Recognition of a Psychromonas DUF2283 protein by a helical minibinder

The surface that the binder covered on its target, a DUF2283 domain-containing protein from Psychromonas, ran across the face of a β-sheet and onto a neighboring helix and loops. It mixed exposed hydrophobic side chains with small polar groups and several acidic residues, and the 78-residue minibinder lay across it with two helices. All structures and binding outcomes described here were computed, not measured.

Target sequence: MKKVSFINIEDEGIDLILSFAVYDSEPSAIESLILMRTPRYELLLDDHERGVAVSFKNHEQSSLLKSVVLGTDIVEIFNQENKYILDMRHVDKDELNELEKILKKMNFDNRFTIVRPS

Starting binder sequence: MFDKELFREAIRLLAKAEQESIDKLMETNPNGENYDEIVKAVREYRSAPVEVAQKLPNMSSEELKELIKMIKKEKKKK

Each mutant was made from the best design so far, called the incumbent, and compared with it.

Relative to the starting design, F7Y with P49M greatly strengthened the predicted association. In the binder's second helix, P49 had made no steady contact, whereas methionine rested against target M36 on the sheet. In the first helix, Y7 kept the old ring's contact with target N8 but left target F6. Exchanging a helix-straining proline for a flexible hydrophobic residue was a plausible source of the gain, although neither change was tested alone. Both were carried forward.

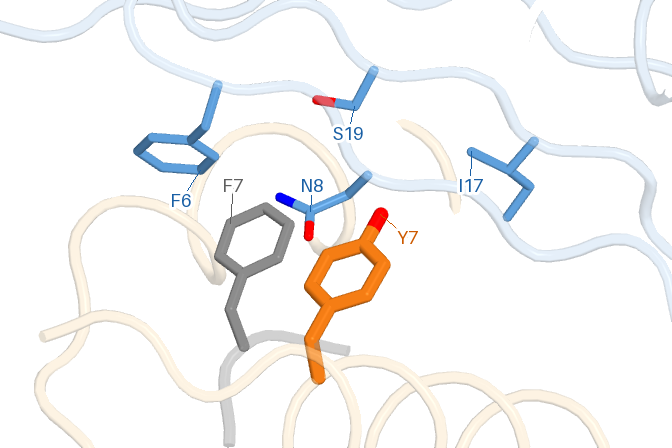
F7Y, with the old side chain in gray, the new one in orange, and target F6, N8, I17 and S19 in blue. In every panel, a dashed line is a polar contact in that particular model; some don't hold up in repeat predictions, and the text doesn't count them.

Once I38V, V42A and Y45I were introduced, the binder was predicted to bind far more loosely. In the incumbent's second helix, I38 grazed target L44, V42 lay against target Y41 and L45, and Y45 touched target Y41 while hydrogen-bonding to target D15. The mutant could not be placed reliably on the target, so its contacts were unknown. Shrinking three neighbors and removing a hydroxyl may have undermined the whole patch. The incumbent stayed.

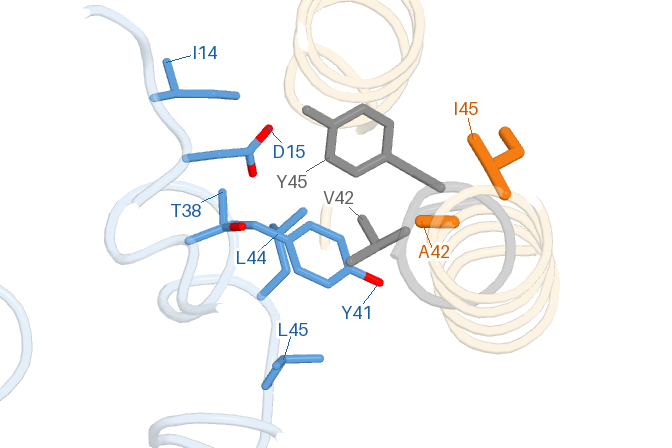
Y45I and V42A with target I14, D15, T38, Y41, L44 and L45.

The calculation for R12H suggested poorer binding. From the first helix, arginine had formed salt bridges with target E10 and E12. Histidine, shorter and usually uncharged, touched and hydrogen-bonded to E10 but made neither bridge. This acidic pair therefore seemed to prefer a long, positively charged partner, and R12 was retained.

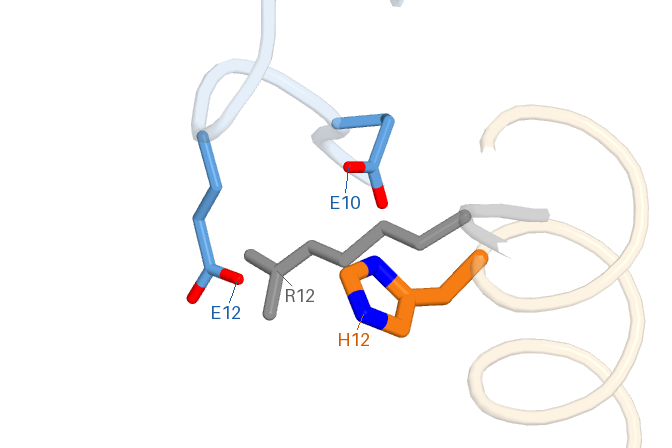
R12H with target E10 and E12.

The next mutant modeled combined M26I, V50L and P57M, and it appeared to enhance binding. In the second helix, V50 had touched only target M36, while leucine also reached target I34, S55 and H59. P57 had met only target F6, while methionine spread over target F6, N8, S19, F20, A21 and S32. In the first helix, I26 kept target L44 but gave up target Y41. Fuller coverage of the sheet probably helped, though the contributions could not be separated. This mutant became the incumbent.

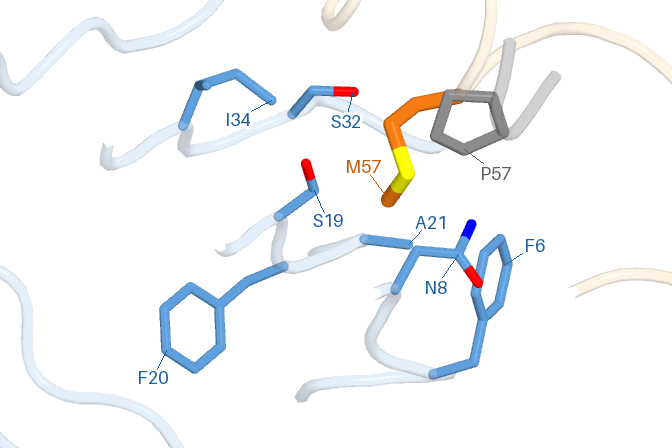
P57M with target F6, N8, S19, F20, A21, S32 and I34.

The mutant carrying D23N and I26M showed a loss in predicted affinity. D23, in the first helix, had made a salt bridge with target R40 and a hydrogen bond with target Y41. Neutral asparagine made neither and only brushed Y41, while the restored methionine at 26 scarcely reached target L44. The missing charge offered a likely explanation, but looser packing could have shared in it. Neither change was kept.

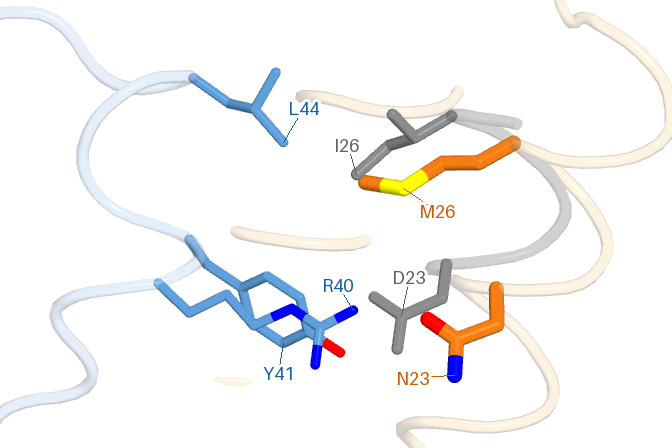
D23N and I26M with target R40, Y41 and L44.

All told, the mutant with Q19A and I22V was expected to bind more strongly. Q19 had touched target I14 and made hydrogen bonds with target D15 and Y41, whereas alanine barely met the target. V22 kept the contact that isoleucine had made with target Y41. Elsewhere, binder A15 settled against target I14. The direct contacts did not explain the gain, though smaller side chains may have let the first helix seat more comfortably. Both changes were carried forward.

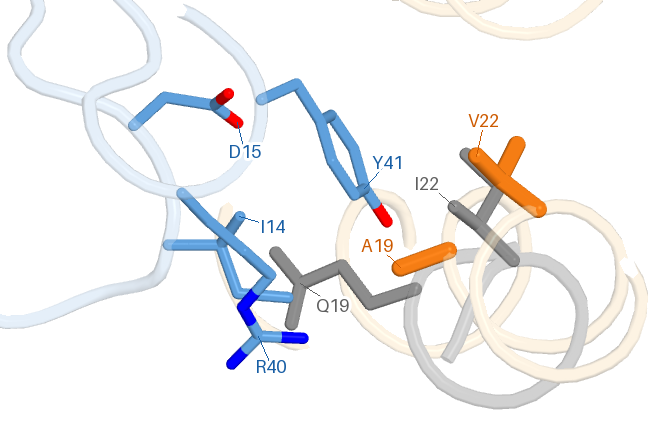
Q19A and I22V with target I14, D15, R40 and Y41.

Compared with the incumbent, R46Y with L50S sharply weakened the modeled association. Both positions lay in the second helix. R46 had held target E49 through a salt bridge and a hydrogen bond to its backbone; tyrosine bonded instead to target E42 and the backbone of target T38. Serine at 50 traded leucine's packing against target M36, A53 and S55 for a hydrogen bond to S55. The new polar contacts apparently could not repay the lost charge pairing and hydrophobic cover, and the mutant was set aside.

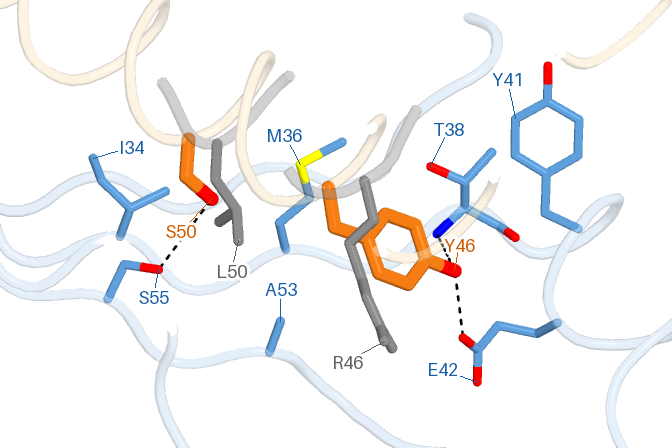
R46Y and L50S with target M36, T38, E42, A53 and S55.

With K4R and A53Y in place, the binder was predicted to hold the target more loosely. In the first helix, arginine preserved lysine's salt bridge with target E95 and hydrogen bond to the backbone of target I7, but lost contact with target N8. In the second helix, binder A53 had touched only target I34; tyrosine added target I17 and M36 and a hydrogen bond to target D15. Meanwhile, binder Y7 lost its hydrogen bond to target S19, and binder I11 left target I17. The ring may have displaced its neighbors. The incumbent stood.

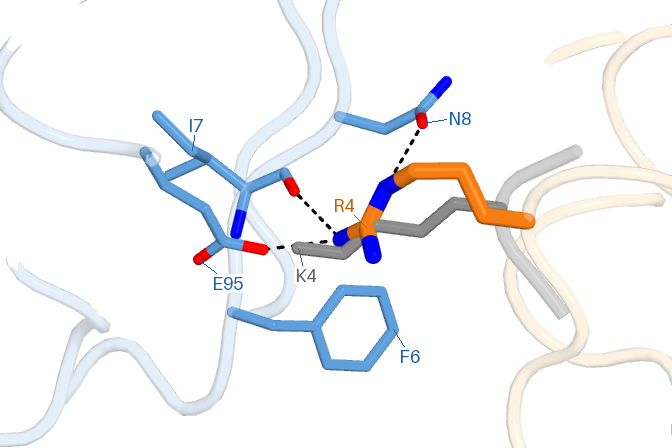
K4R with target F6, I7, N8 and E95.

Modeling A53F alone suggested much poorer binding. Phenylalanine reached beyond target I34 to target I17 and M36, yet binder Y7 again lost its hydrogen bond, and binder A15 parted from target I14. This isolated change implied that bulk at 53 disturbed the seating of the first helix. Tyrosine's bond to target D15 might have softened the same penalty in the preceding mutant. Alanine was retained.

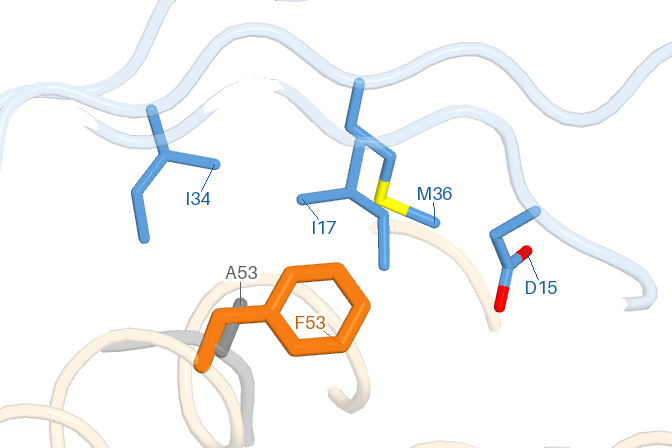
A53F with target D15, I17, I34 and M36.

Modeled together, V42N and Y45I appeared to impair binding severely, and no dependable bound arrangement emerged. Asparagine put a polar amide where valine had nestled among target Y41, L44 and L45, while isoleucine could not reproduce tyrosine's hydrogen bond to target D15. Both mutants containing Y45I had fared alike, but both also altered V42, so neither position could be blamed alone. The changes were dropped.

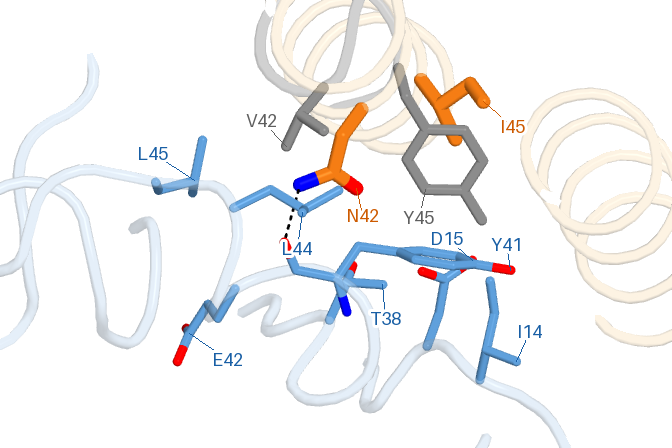
V42N and Y45I with target D15, T38, Y41, L44 and L45.

The pair M49S and L50F, assessed against the target, gave a loss in computed affinity. Serine still touched target M36, as methionine had, and added a hydrogen bond to target D15. Phenylalanine kept leucine's partners and added target I34. These local contacts did not account for the decline, but binder R46 lost its hydrogen bond to the backbone of target E49 and binder A15 left target I14, hinting at a poorer overall fit. The incumbent remained.

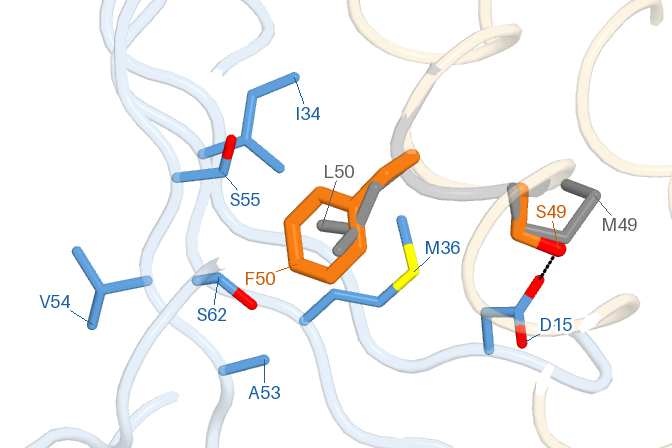
L50F and M49S with target D15, I34, M36, A53 and S55.

Overall, the I11L mutant was predicted to bind more strongly. Leucine kept this first-helix position against target I17 and also reached target E10. Elsewhere, binder R8 gained packing against target N8, and binder Q54 a hydrogen bond to the backbone of target N58. Since the two side chains are isomers, the benefit probably came from shape or from leucine's greater preference for helices. The change was carried forward.

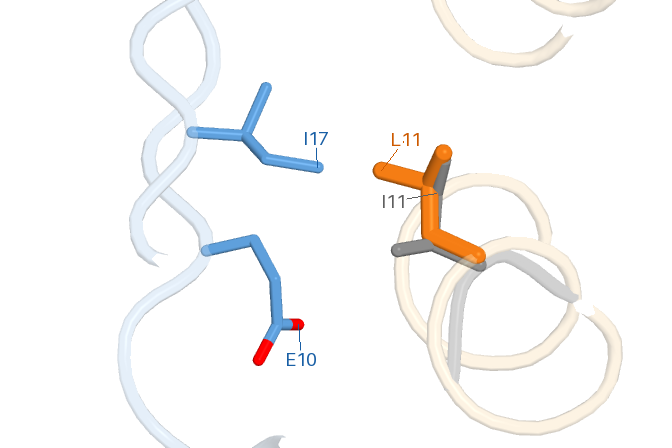
I11L with target E10 and I17.

Relative to that incumbent, R8K, Y45R and N58Q weakened the predicted association. Lysine at 8, in the first helix, kept a hydrogen bond to target N8 and added one to the backbone of target I9, but lost target E10. Arginine at 45 formed a salt bridge with target D15 and still touched target Y41, yet lacked tyrosine's packing against target D15 and T38. Binder position 58 remained peripheral. Complementary charge may not have made up for lost packing, although no change was isolated. None was kept.

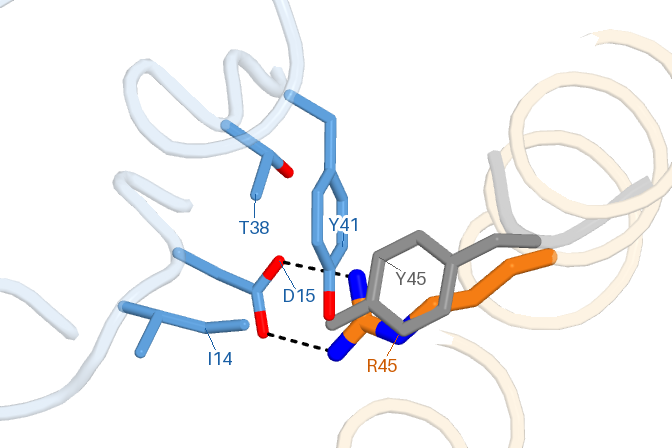
Y45R with target I14, D15, T38 and Y41.

Once Q54K was made, the binder was expected to bind about as before. Glutamine, late in the second helix, had hydrogen-bonded to target S55 and the backbone of target N58. Lysine kept a bond to S55 and found others with target S32 and K57, while binder R46 lost its salt bridge with target E49. The exchanges seemed to balance, and the incumbent was retained.

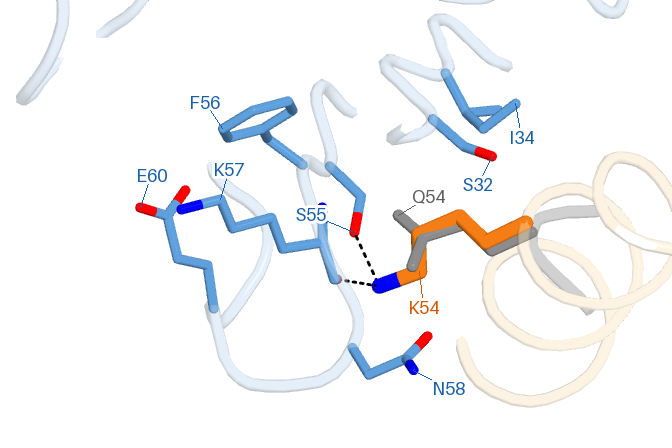
Q54K with target S32, I34, S55, K57 and N58.

The calculation for K24R, Q54K and N58Q suggested essentially unchanged binding. Position 24, in the first helix, made no lasting target contact as either lysine or arginine. K54 repeated its previous contacts, and glutamine at 58 hydrogen-bonded to the backbone of target I30, which asparagine had only grazed. Such a bond at the rim, where water competes, may have been worth little. The incumbent again stayed.

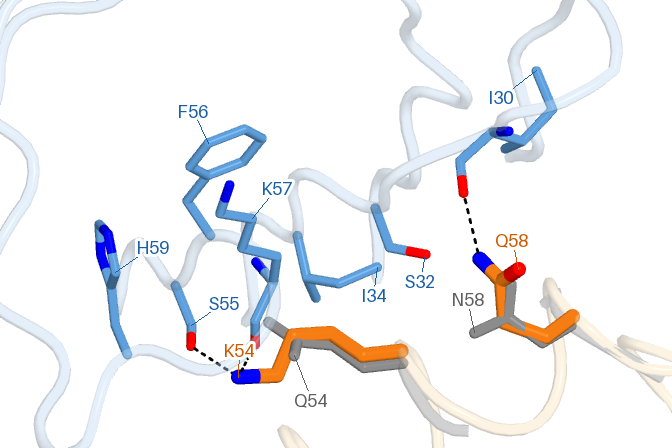
Q54K and N58Q with target I30, S32, I34, S55 and K57.

Modeled in combination, R8K, A53L and K55H appeared to impair binding greatly. Arginine at 8 had hydrogen-bonded to target N8 and lain against target E10, whereas lysine here only brushed them. In the second helix, leucine at 53 reached target I17 as well as I34, and histidine at 55 lost lysine's glancing contact with target N58. As with A53F, binder Y7 lost its hydrogen bond to target S19 and binder A15 parted from target I14. Bulk at 53 may again have unseated the first helix, although the other changes could have contributed. None was kept.

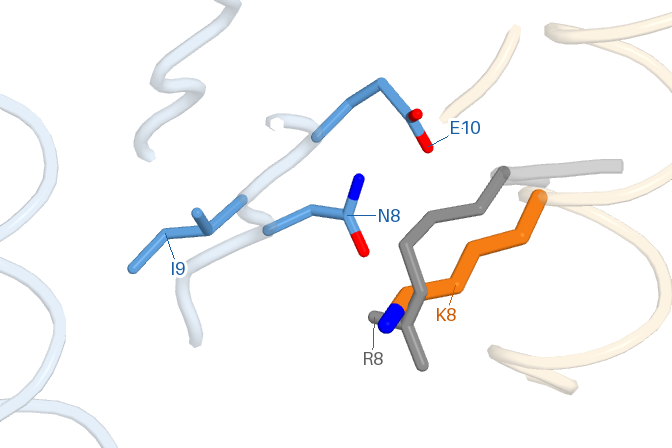
R8K with target N8, I9 and E10.

The best design overall was therefore the one completed by I11L, which also carried F7Y, Q19A, I22V, M26I, P49M, V50L and P57M. It was predicted to bind far better than the starting design, and its interface was modeled with confidence.

Final binder sequence: MFDKELYREALRLLAKAEAESVDKLIETNPNGENYDEIVKAVREYRSAMLEVAQKLMNMSSEELKELIKMIKKEKKKK

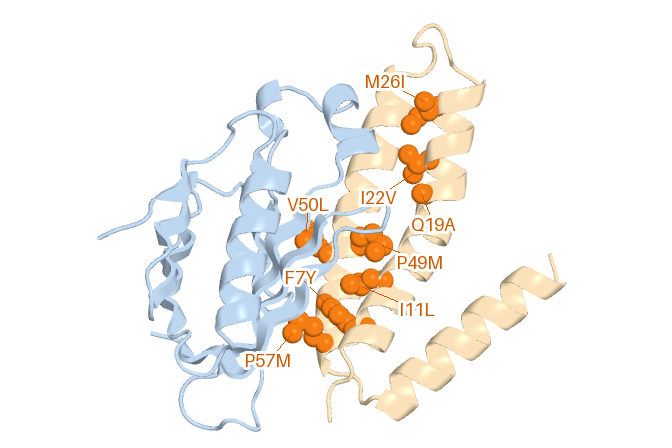
The final complex, with the target in pale blue, the binder in pale orange, and side chains that differ from the start as orange spheres.

Taken together, the predictions favored a binder that covered the target's sheet with medium-sized hydrophobic side chains: L11 against target I17, M49 and L50 around target M36, and M57 between target F6 and S32. At a second patch, aliphatic residues at binder positions 22, 26, 38 and 42 enclosed target Y41 and L44, with binder Y45 supplying both a ring and a hydrogen bond to target D15. Binder Y7 and R8 hydrogen-bonded to target S19 and N8. Around these lay matched charges: binder K4 with target E95, R12 with target E10 and E12, D23 with target R40, and R43 and R46 with target E49.

The predictions also favored alanine at binder position 53, where every mutant with a larger residue fared worse, and smaller side chains at 19 and 22 taken as a pair. They tolerated polar exchanges at 24, 54 and 58. They disfavored histidine at 12, combinations that removed the charge at 23 or 46, those that replaced Y45 with or without V42, and those that put serine at 49 or 50. Added contacts at one position were a poor bargain when they appeared to unsettle the rest of the interface.